# Mutating a minibinder against a Bacillaceae rubrerythrin-domain protein

The target is a rubrerythrin diiron-binding domain-containing protein from Bacillaceae, and the sequence used here may represent just one domain of it. The site is a mostly helical surface of aromatic, aliphatic and charged side chains.

Target sequence: MDVLTQVELHQLEELLRSEHAAAAKFRMYADYSSDQGVKKLCEQLADRHREHFIALMRQLPKSDTRIQ

Starting minibinder, 93 residues: SRGARARALIAELAEVLREYADSEGDSPESAEEILEIFLDVYADNPLQRAVLERAREEFRRRGLRTVREFAEFLEAEAADPDGLFGEEAWDRQ

Here is the predicted structure of the unmutated complex.
Amino acid sequence: MDVLTQVELHQLEELLRSEHAAAAKFRMYADYSSDQGVKKLCEQLADRHREHFIALMRQLPKSDTRIQ
Amino acid sequence: SRGARARALIAELAEVLREYADSEGDSPESAEEILEIFLDVYADNPLQRAVLERAREEFRRRGLRTVREFAEFLEAEAADPDGLFGEEAWDRQ
């Protein structure tokens, strides 16, 4: 497993926040849109961003493996 | 780079618009609805907001009439590091 620099860790945390927020907002639009095509695409986008979030979470070091 | 990040977002939007045009319909109203959703989703990131605002401006300014026309425009721009969303345009901001 690679060790992340402080800059890389900060960038990863920003990406996680972005992916989580995007997934949540696309899910909201999937629920609210009356256009079935838009609903379908927003559902797919919500799922894609959630998958990205999960993949990025795997890059996080355990909080107690580096500094404890 | 900021330019590469801008083009990645444009590529995502283009992919969505293309898929919509292929399966649902091709009205300019649908293109604007999808774009406004992207604008709201990405509003908190200044780079992403500016990129999407520029895409909206170009959609309207160029008189694009269909979701497919918009998708094709954005696909070309996403692939062009020297275009509207290129390195020089965005890395100097």
């Amino acid at each position: 497993m690679d060790v992340l620099t402080q800059v890389e860790l900060h960038q990863l945390e920003e990406l996680l926040r972005s992916e989580h927020a995007a997934a949540a907002k696309f899910r909201m639009y999937a629920d609210y849109s009356s256009d079935q095509g838009v609903k379908k695409l927003c559902e797919q986008l919500a799922d894609r961003h959630r998958e990205h979030f999960i993949a990025l979470m795997r890059q996080l070091p355990k909080s107690d493996t580096r500094i404890q | 780079s900021r330019g590469a990040r801008a083009r990645a977002l444009i590529a995502e939007l283009a992919e969505v618009l293309r898929e919509y045009a292929d399966s649902e319909g091709d009205s300019p109203e649908s293109a604007e609805e999808i774009l406004e959703i992207f604008l709201d989703v990405y509003a908190d990131n200044p780079l992403q907001r500016a990129v999407l605002e520029r895409a909206r401006e170009e959609f309207r300014r160029r008189g694009l009439r269909t979701v497919r026309e918009f998708a094709e425009f954005l696909e070309a721009e996403a692939a062009d590091p020297d275009g509207l969303f290129g390195e020089e345009a965005w890395d100097r901001q």

All complexes here are models, and every binding outcome is predicted from them rather than measured. Each variant is compared with the working design, the best sequence up to that point.

## 1. p.Ile37Gln

In silico, p.Ile37Gln should sharply lower affinity for the target. Ile37, on binder helix 2, lies against the target's Phe26, Tyr29 and Cys42. With glutamine, the model finds no reliable placement for the binder. An amide probably gives up water here without finding hydrogen-bond partners to compensate.

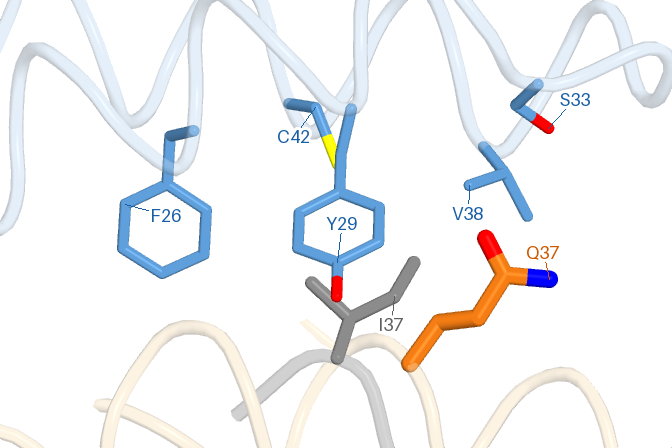
The p.Ile37Gln variant is laid onto the earlier pose near target Phe26, Tyr29 and Cys42, with the old side chain gray, the new one orange and target residues blue. These views use one predicted model apiece and draw its polar contacts as dashes; only those that persist from model to model count as bonds in the text.

## 2. p.Val41Glu

The predicted effect of p.Val41Glu on binding is a large reduction. One turn further along helix 2, the binder's Val41 nestles among target Ala22, Lys25, Phe26 and Tyr29. The glutamate variant has no dependable pose. Even with a lysine nearby, a longer, charged side chain seems a poor fit for this mostly nonpolar spot.

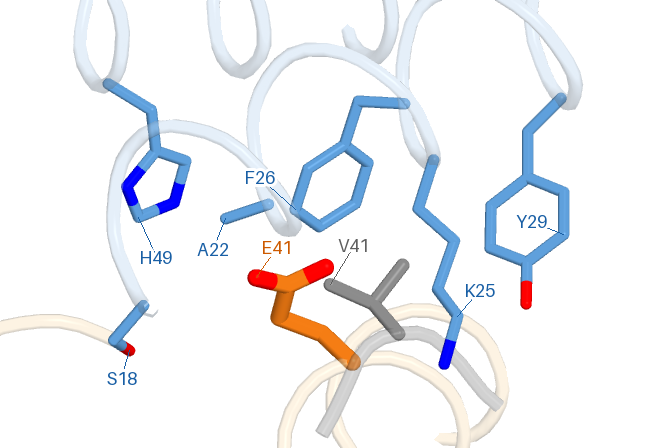
The p.Val41Glu mutation is shown with target Ala22, Lys25, Phe26 and Tyr29.

## 3. p.Val41His

According to the prediction, the p.Val41His variant binds far worse than the working design. Histidine keeps valine's contacts with target Ala22, Phe26 and Tyr29 and adds a backbone hydrogen bond with Tyr29, but loses Lys25.

Elsewhere, binder Phe38 comes off target Phe26, while binder Glu19 and Glu24 gain salt bridges to target Arg48 and Lys40. I read this as a bulky ring shifting the interface, at a cost the new ion pairs cannot repay.

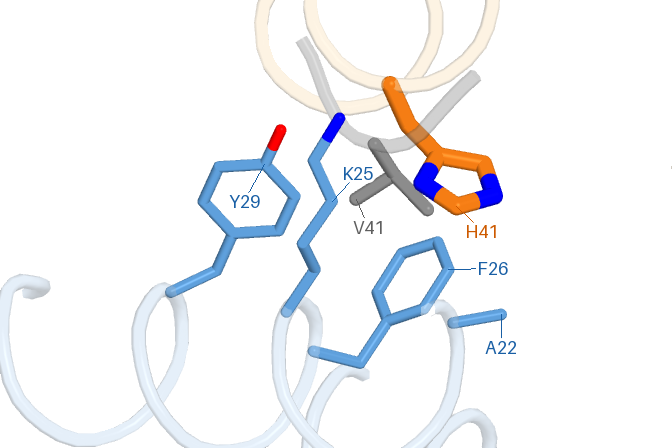
The p.Val41His mutation is shown with target Ala22, Lys25, Phe26 and Tyr29.

## 4. p.Ile37Leu

In silico, p.Ile37Leu should leave affinity about where it is. Leucine touches target Phe26, Tyr29 and Cys42 just as isoleucine does. Taken with the glutamine result, this suggests that hydrophobic character matters more here than branching. The working design keeps Ile37.

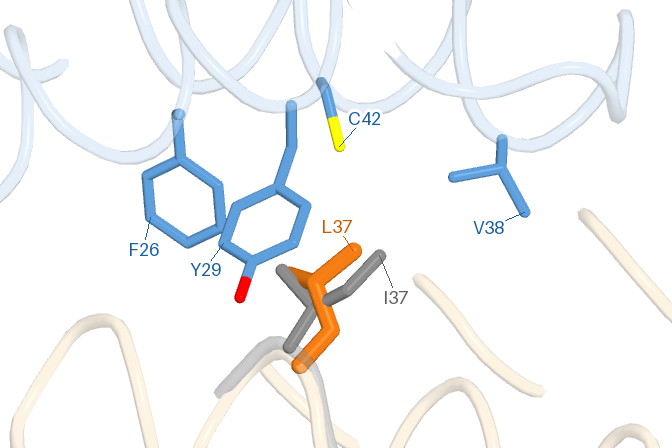
The p.Ile37Leu mutation is shown with target Phe26, Tyr29 and Cys42.

## 5. p.Tyr20Glu

For p.Tyr20Glu, the computed effect on binding is a reduction. Tyr20, on binder helix 1, hydrogen-bonds to target Asp35 and rests against Asp35, Gly37 and Leu41. Glutamate gives up these contacts and puts a negative charge near Asp35. Both lost packing and repulsion could contribute.

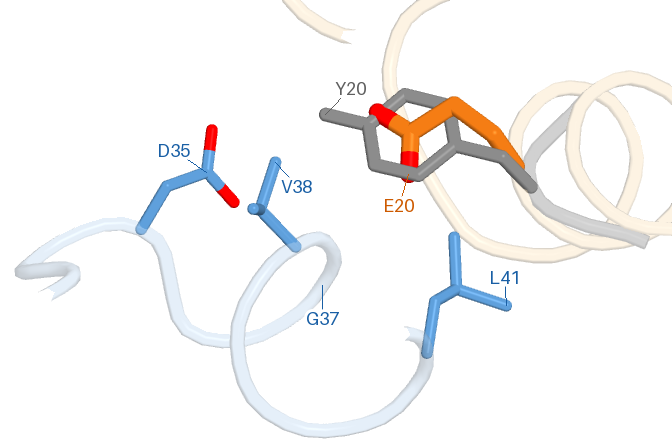
The p.Tyr20Glu mutation is shown with target Asp35, Gly37 and Leu41.

## 6. p.Val41Ile

The p.Val41Ile variant is predicted to bind far worse than the working design. Isoleucine still meets target Lys25, Phe26 and Tyr29, with a backbone hydrogen bond to Lys25, but no longer contacts Ala22. Binder Ile37 also loses target Phe26 and Cys42, although binder Asp44 gains a salt bridge to target Lys25.

Isoleucine is only one methylene larger than valine and is also hydrophobic. Since glutamate and histidine are larger too, the simplest common explanation is lack of room.

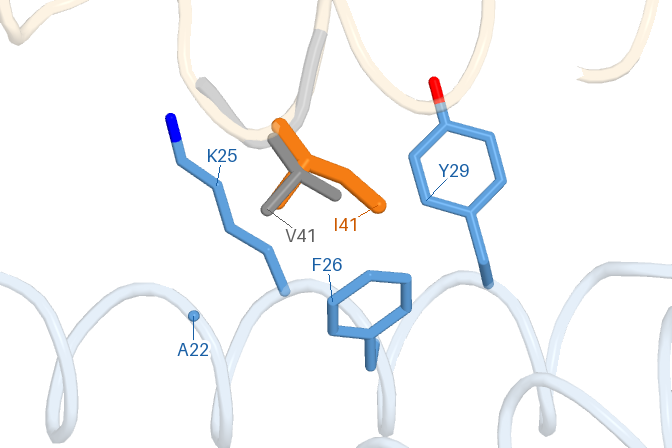
The p.Val41Ile mutation is shown with target Ala22, Lys25, Phe26 and Tyr29.

## 7. p.Tyr20His

In silico, p.Tyr20His should lower affinity. Histidine only grazes target Val38 and Leu41, and tyrosine's hydrogen bond to Asp35 is gone. Aromaticity alone appears insufficient, probably because the shorter side chain lacks the reach of the phenol.

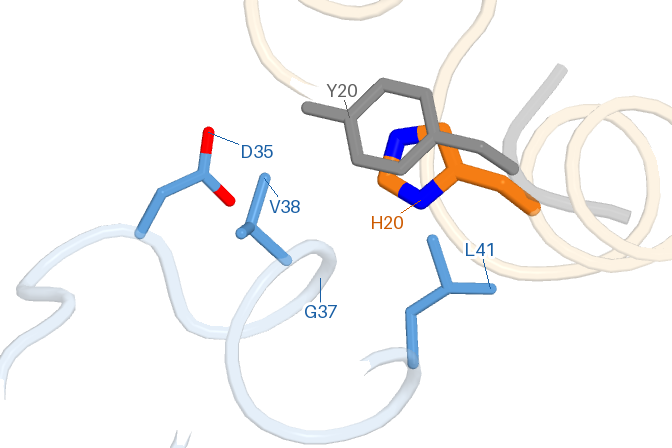
The p.Tyr20His mutation is shown with target Asp35, Gly37, Val38 and Leu41.

## 8. p.Tyr20Gln

The modelled effect of p.Tyr20Gln is weaker binding. Glutamine likewise just brushes target Val38 and Leu41 and makes no bond to Asp35. On helix 2, binder Ile37 loses target Cys42 while binder Tyr42 gains target Ala22.

Glutamine is neutral, so repulsion cannot explain every loss at this position. What all three replacements lack is tyrosine's combination of broad packing and a hydrogen bond to Asp35.

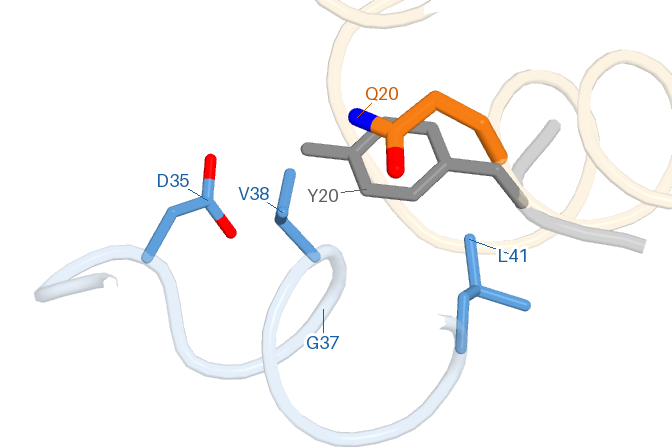
The p.Tyr20Gln mutation is shown with target Asp35, Gly37, Val38 and Leu41.

## 9. p.Glu12Lys

According to the prediction, the p.Glu12Lys variant binds less well than the working design. Glu12, on binder helix 1, leans on target Leu45 and hydrogen-bonds to His49. Lysine retains only a glancing contact with His49. With target Arg48 also nearby, this end of the site plausibly prefers an acid.

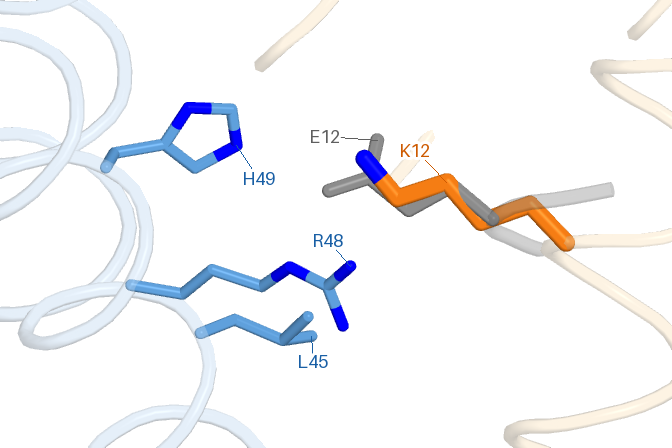
The p.Glu12Lys mutation is shown with target Leu45, Arg48 and His49.

## 10. p.Ser30Pro

In silico, p.Ser30Pro should raise affinity. Serine and proline both make only marginal contact with target Asp35, so the contacts do not explain the gain. The position lies near the start of binder helix 2, where proline's restricted backbone might help hold the helix in place. This variant becomes the working design.

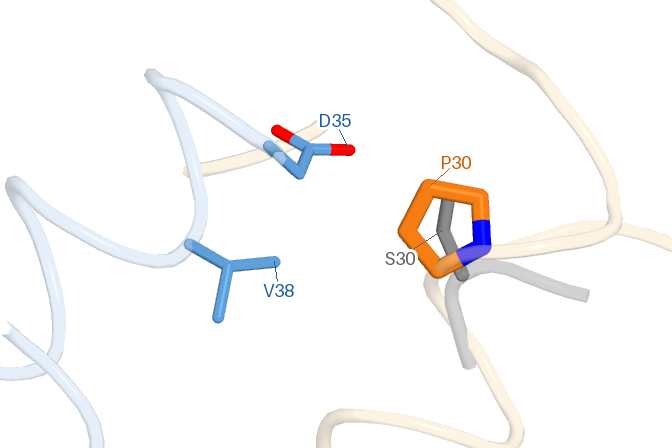
The p.Ser30Pro mutation is shown with target Asp35 and Val38.

## 11. p.Glu19Asp

Judged against the new working design, the predicted effect of p.Glu19Asp is neutral. Glu19, on binder helix 1, rests on target Leu41, which the shorter aspartate scarcely reaches. That packing seems to contribute little. Glu19 stays.

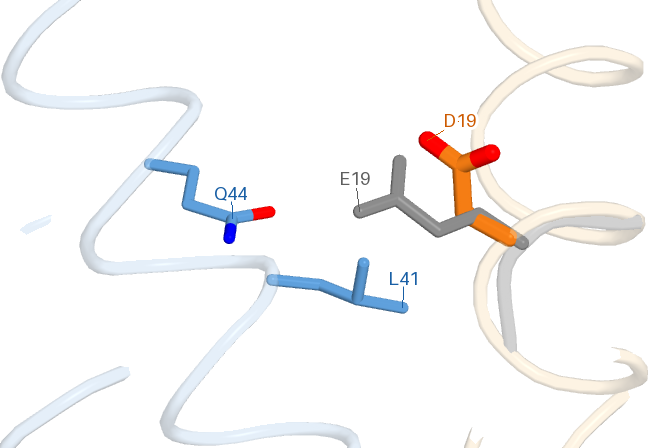
The p.Glu19Asp mutation is shown with target Leu41 and Gln44.

## 12. p.Ala43Glu

The p.Ala43Glu variant is predicted to bind about as well as the working design. Ala43, in the binder loop after helix 2, has no persistent target contact. Glutamate forms a salt bridge with target Lys25, while binder Tyr42 loses its packing against target His49. The changes may cancel, or an ion pair at this edge may be worth little in water. The mutation is not kept.

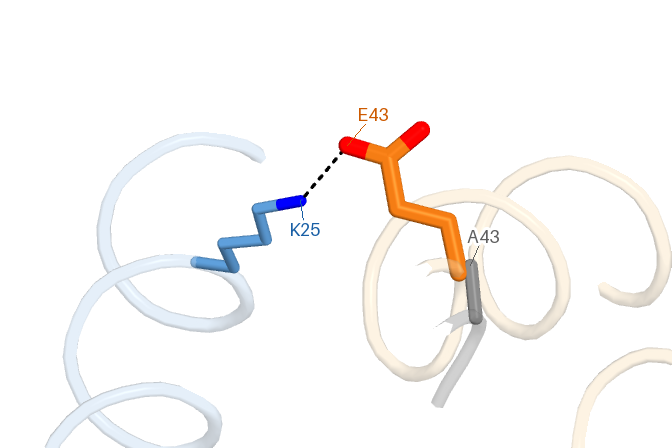
The p.Ala43Glu mutation is shown with target Lys25.

## 13. p.Ser23Ala

In silico, p.Ser23Ala should not appreciably alter affinity. Ser23, on binder helix 1, skims target Lys40, and alanine makes no lasting contact. The hydroxyl appears dispensable, but removing it brings no advantage, so serine remains.

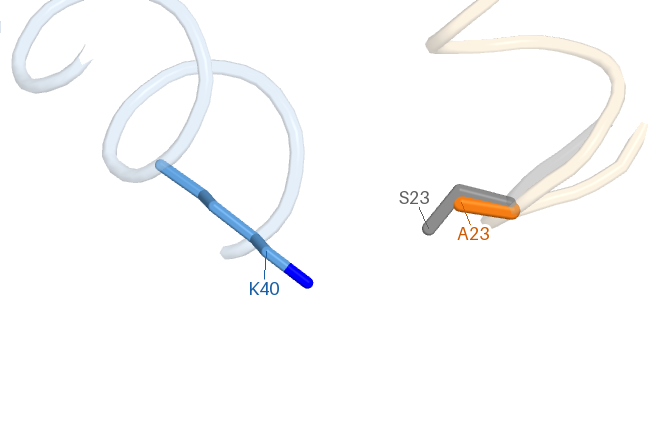
The p.Ser23Ala mutation is shown with target Lys40.

## 14. p.Phe70Tyr

The computed effect of p.Phe70Tyr on binding is an improvement. The position is on binder helix 4, and neither ring makes sustained contact with the target, so direct contacts offer no explanation. The added hydroxyl might influence the binder's own fold, but that is conjecture. The mutation joins p.Ser30Pro in the working design.

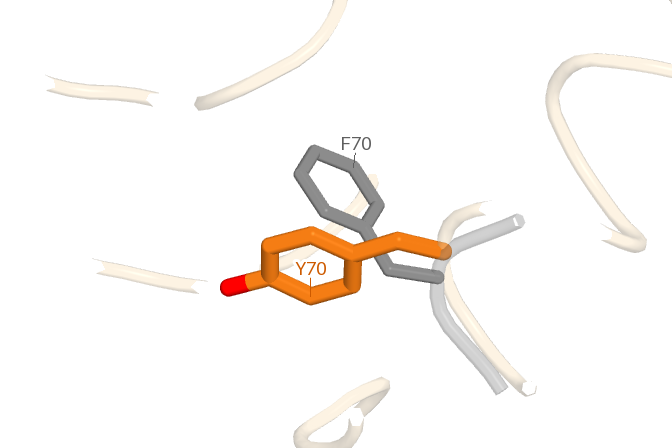
The p.Phe70Tyr mutation is shown with no target residue close enough to draw.

## 15. p.Glu29Ala

According to the prediction, the p.Glu29Ala variant binds much as the working design does. Neither glutamate nor alanine engages the target from this early position in binder helix 2, which fits the indifference to losing the charge. Glu29 is retained.

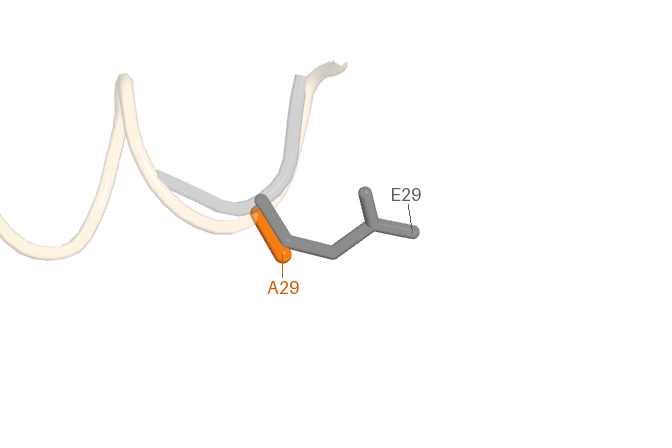
The p.Glu29Ala mutation is shown with no target residue close enough to draw.

## 16. p.Glu19Asp with Tyr70 present

In silico, p.Glu19Asp should again leave affinity essentially unchanged. In the current working design, binder Glu19 both touches target Leu41 and hydrogen-bonds to Gln44. Aspartate holds neither contact, suggesting that even this hydrogen bond is optional. The working design keeps glutamate.

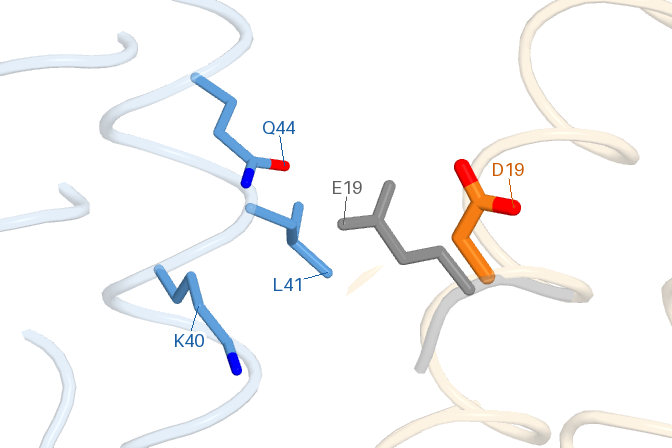
The p.Glu19Asp mutation is shown with target Lys40, Leu41 and Gln44.

## 17. p.Glu24Leu

The predicted effect of p.Glu24Leu is a large reduction in binding. Glu24, at the end of binder helix 1, sits against target Gly37, and the leucine variant cannot be placed with confidence. A branched, nonpolar side chain may fit badly so close to the target backbone, or the charge may matter. This lone contact does not settle the cause.

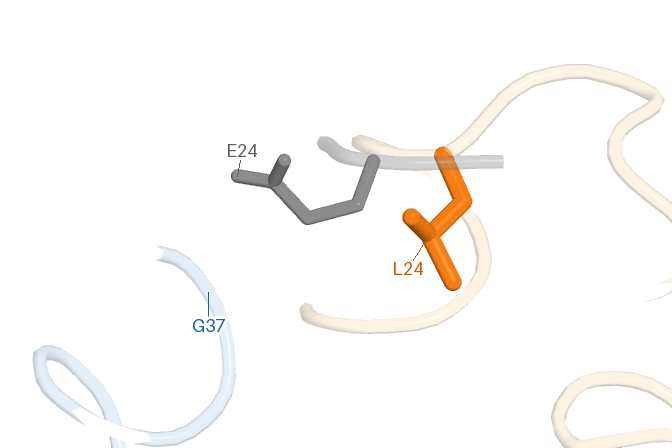
The p.Glu24Leu variant is laid onto the earlier pose beside target Gly37.

## 18. p.Tyr42Ile

The p.Tyr42Ile variant is predicted to bind far worse than the working design. Tyr42, on binder helix 2, spans target Phe26 and His49 and hydrogen-bonds to the histidine. Isoleucine keeps only Phe26, and binder Glu12 loses the salt bridge it makes with target Arg48 in the working design. Tyrosine's length and hydroxyl probably help secure this end of the interface.

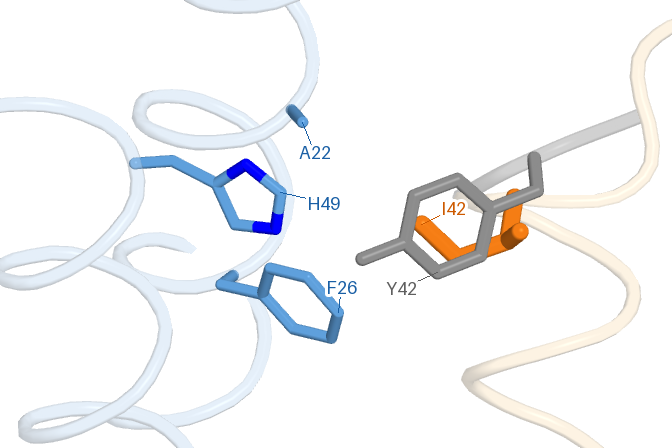
The p.Tyr42Ile mutation is shown with target Ala22, Phe26 and His49.

## The final design and what the target wants

The best design is p.Ser30Pro + p.Phe70Tyr. It has a confidently modelled interface and is predicted to bind far better than the starting sequence.

Final sequence: SRGARARALIAELAEVLREYADSEGDSPEPAEEILEIFLDVYADNPLQRAVLERAREEFRRRGLRTVREYAEFLEAEAADPDGLFGEEAWDRQ

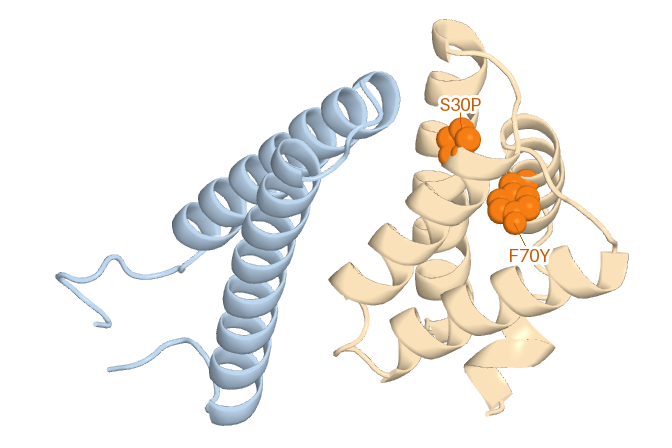
The final complex is shown with the target pale blue, the binder pale orange and the side chains from p.Ser30Pro + p.Phe70Tyr as orange spheres.

The predictions favor a closely fitted hydrophobic face on binder helix 2 against target Phe26 and Tyr29. Binder position 37 takes isoleucine or leucine, and position 41 prefers the compact valine. Binder Val16 and Phe38 extend the packing to target Leu45, and binder Asp40 bonds with target Lys25 and Tyr29, although none of these binder positions is tested.

Around that core, the models favor tyrosines that both pack and hydrogen-bond: binder Tyr20 toward target Asp35, and binder Tyr42 toward target His49. Glutamate is preferred at binder position 12, near target Arg48, and at position 24, against target Gly37. Binder Pro30 and Tyr70 help for reasons the contacts leave open, while positions 19, 23, 29 and 43 tolerate the changes tried.

The predictions argue against a polar side chain at binder position 37, anything larger than valine at 41, smaller replacements for either interface tyrosine, a positive charge at 12 and leucine at 24. They give no reason to trade the fit of the core for extra salt bridges.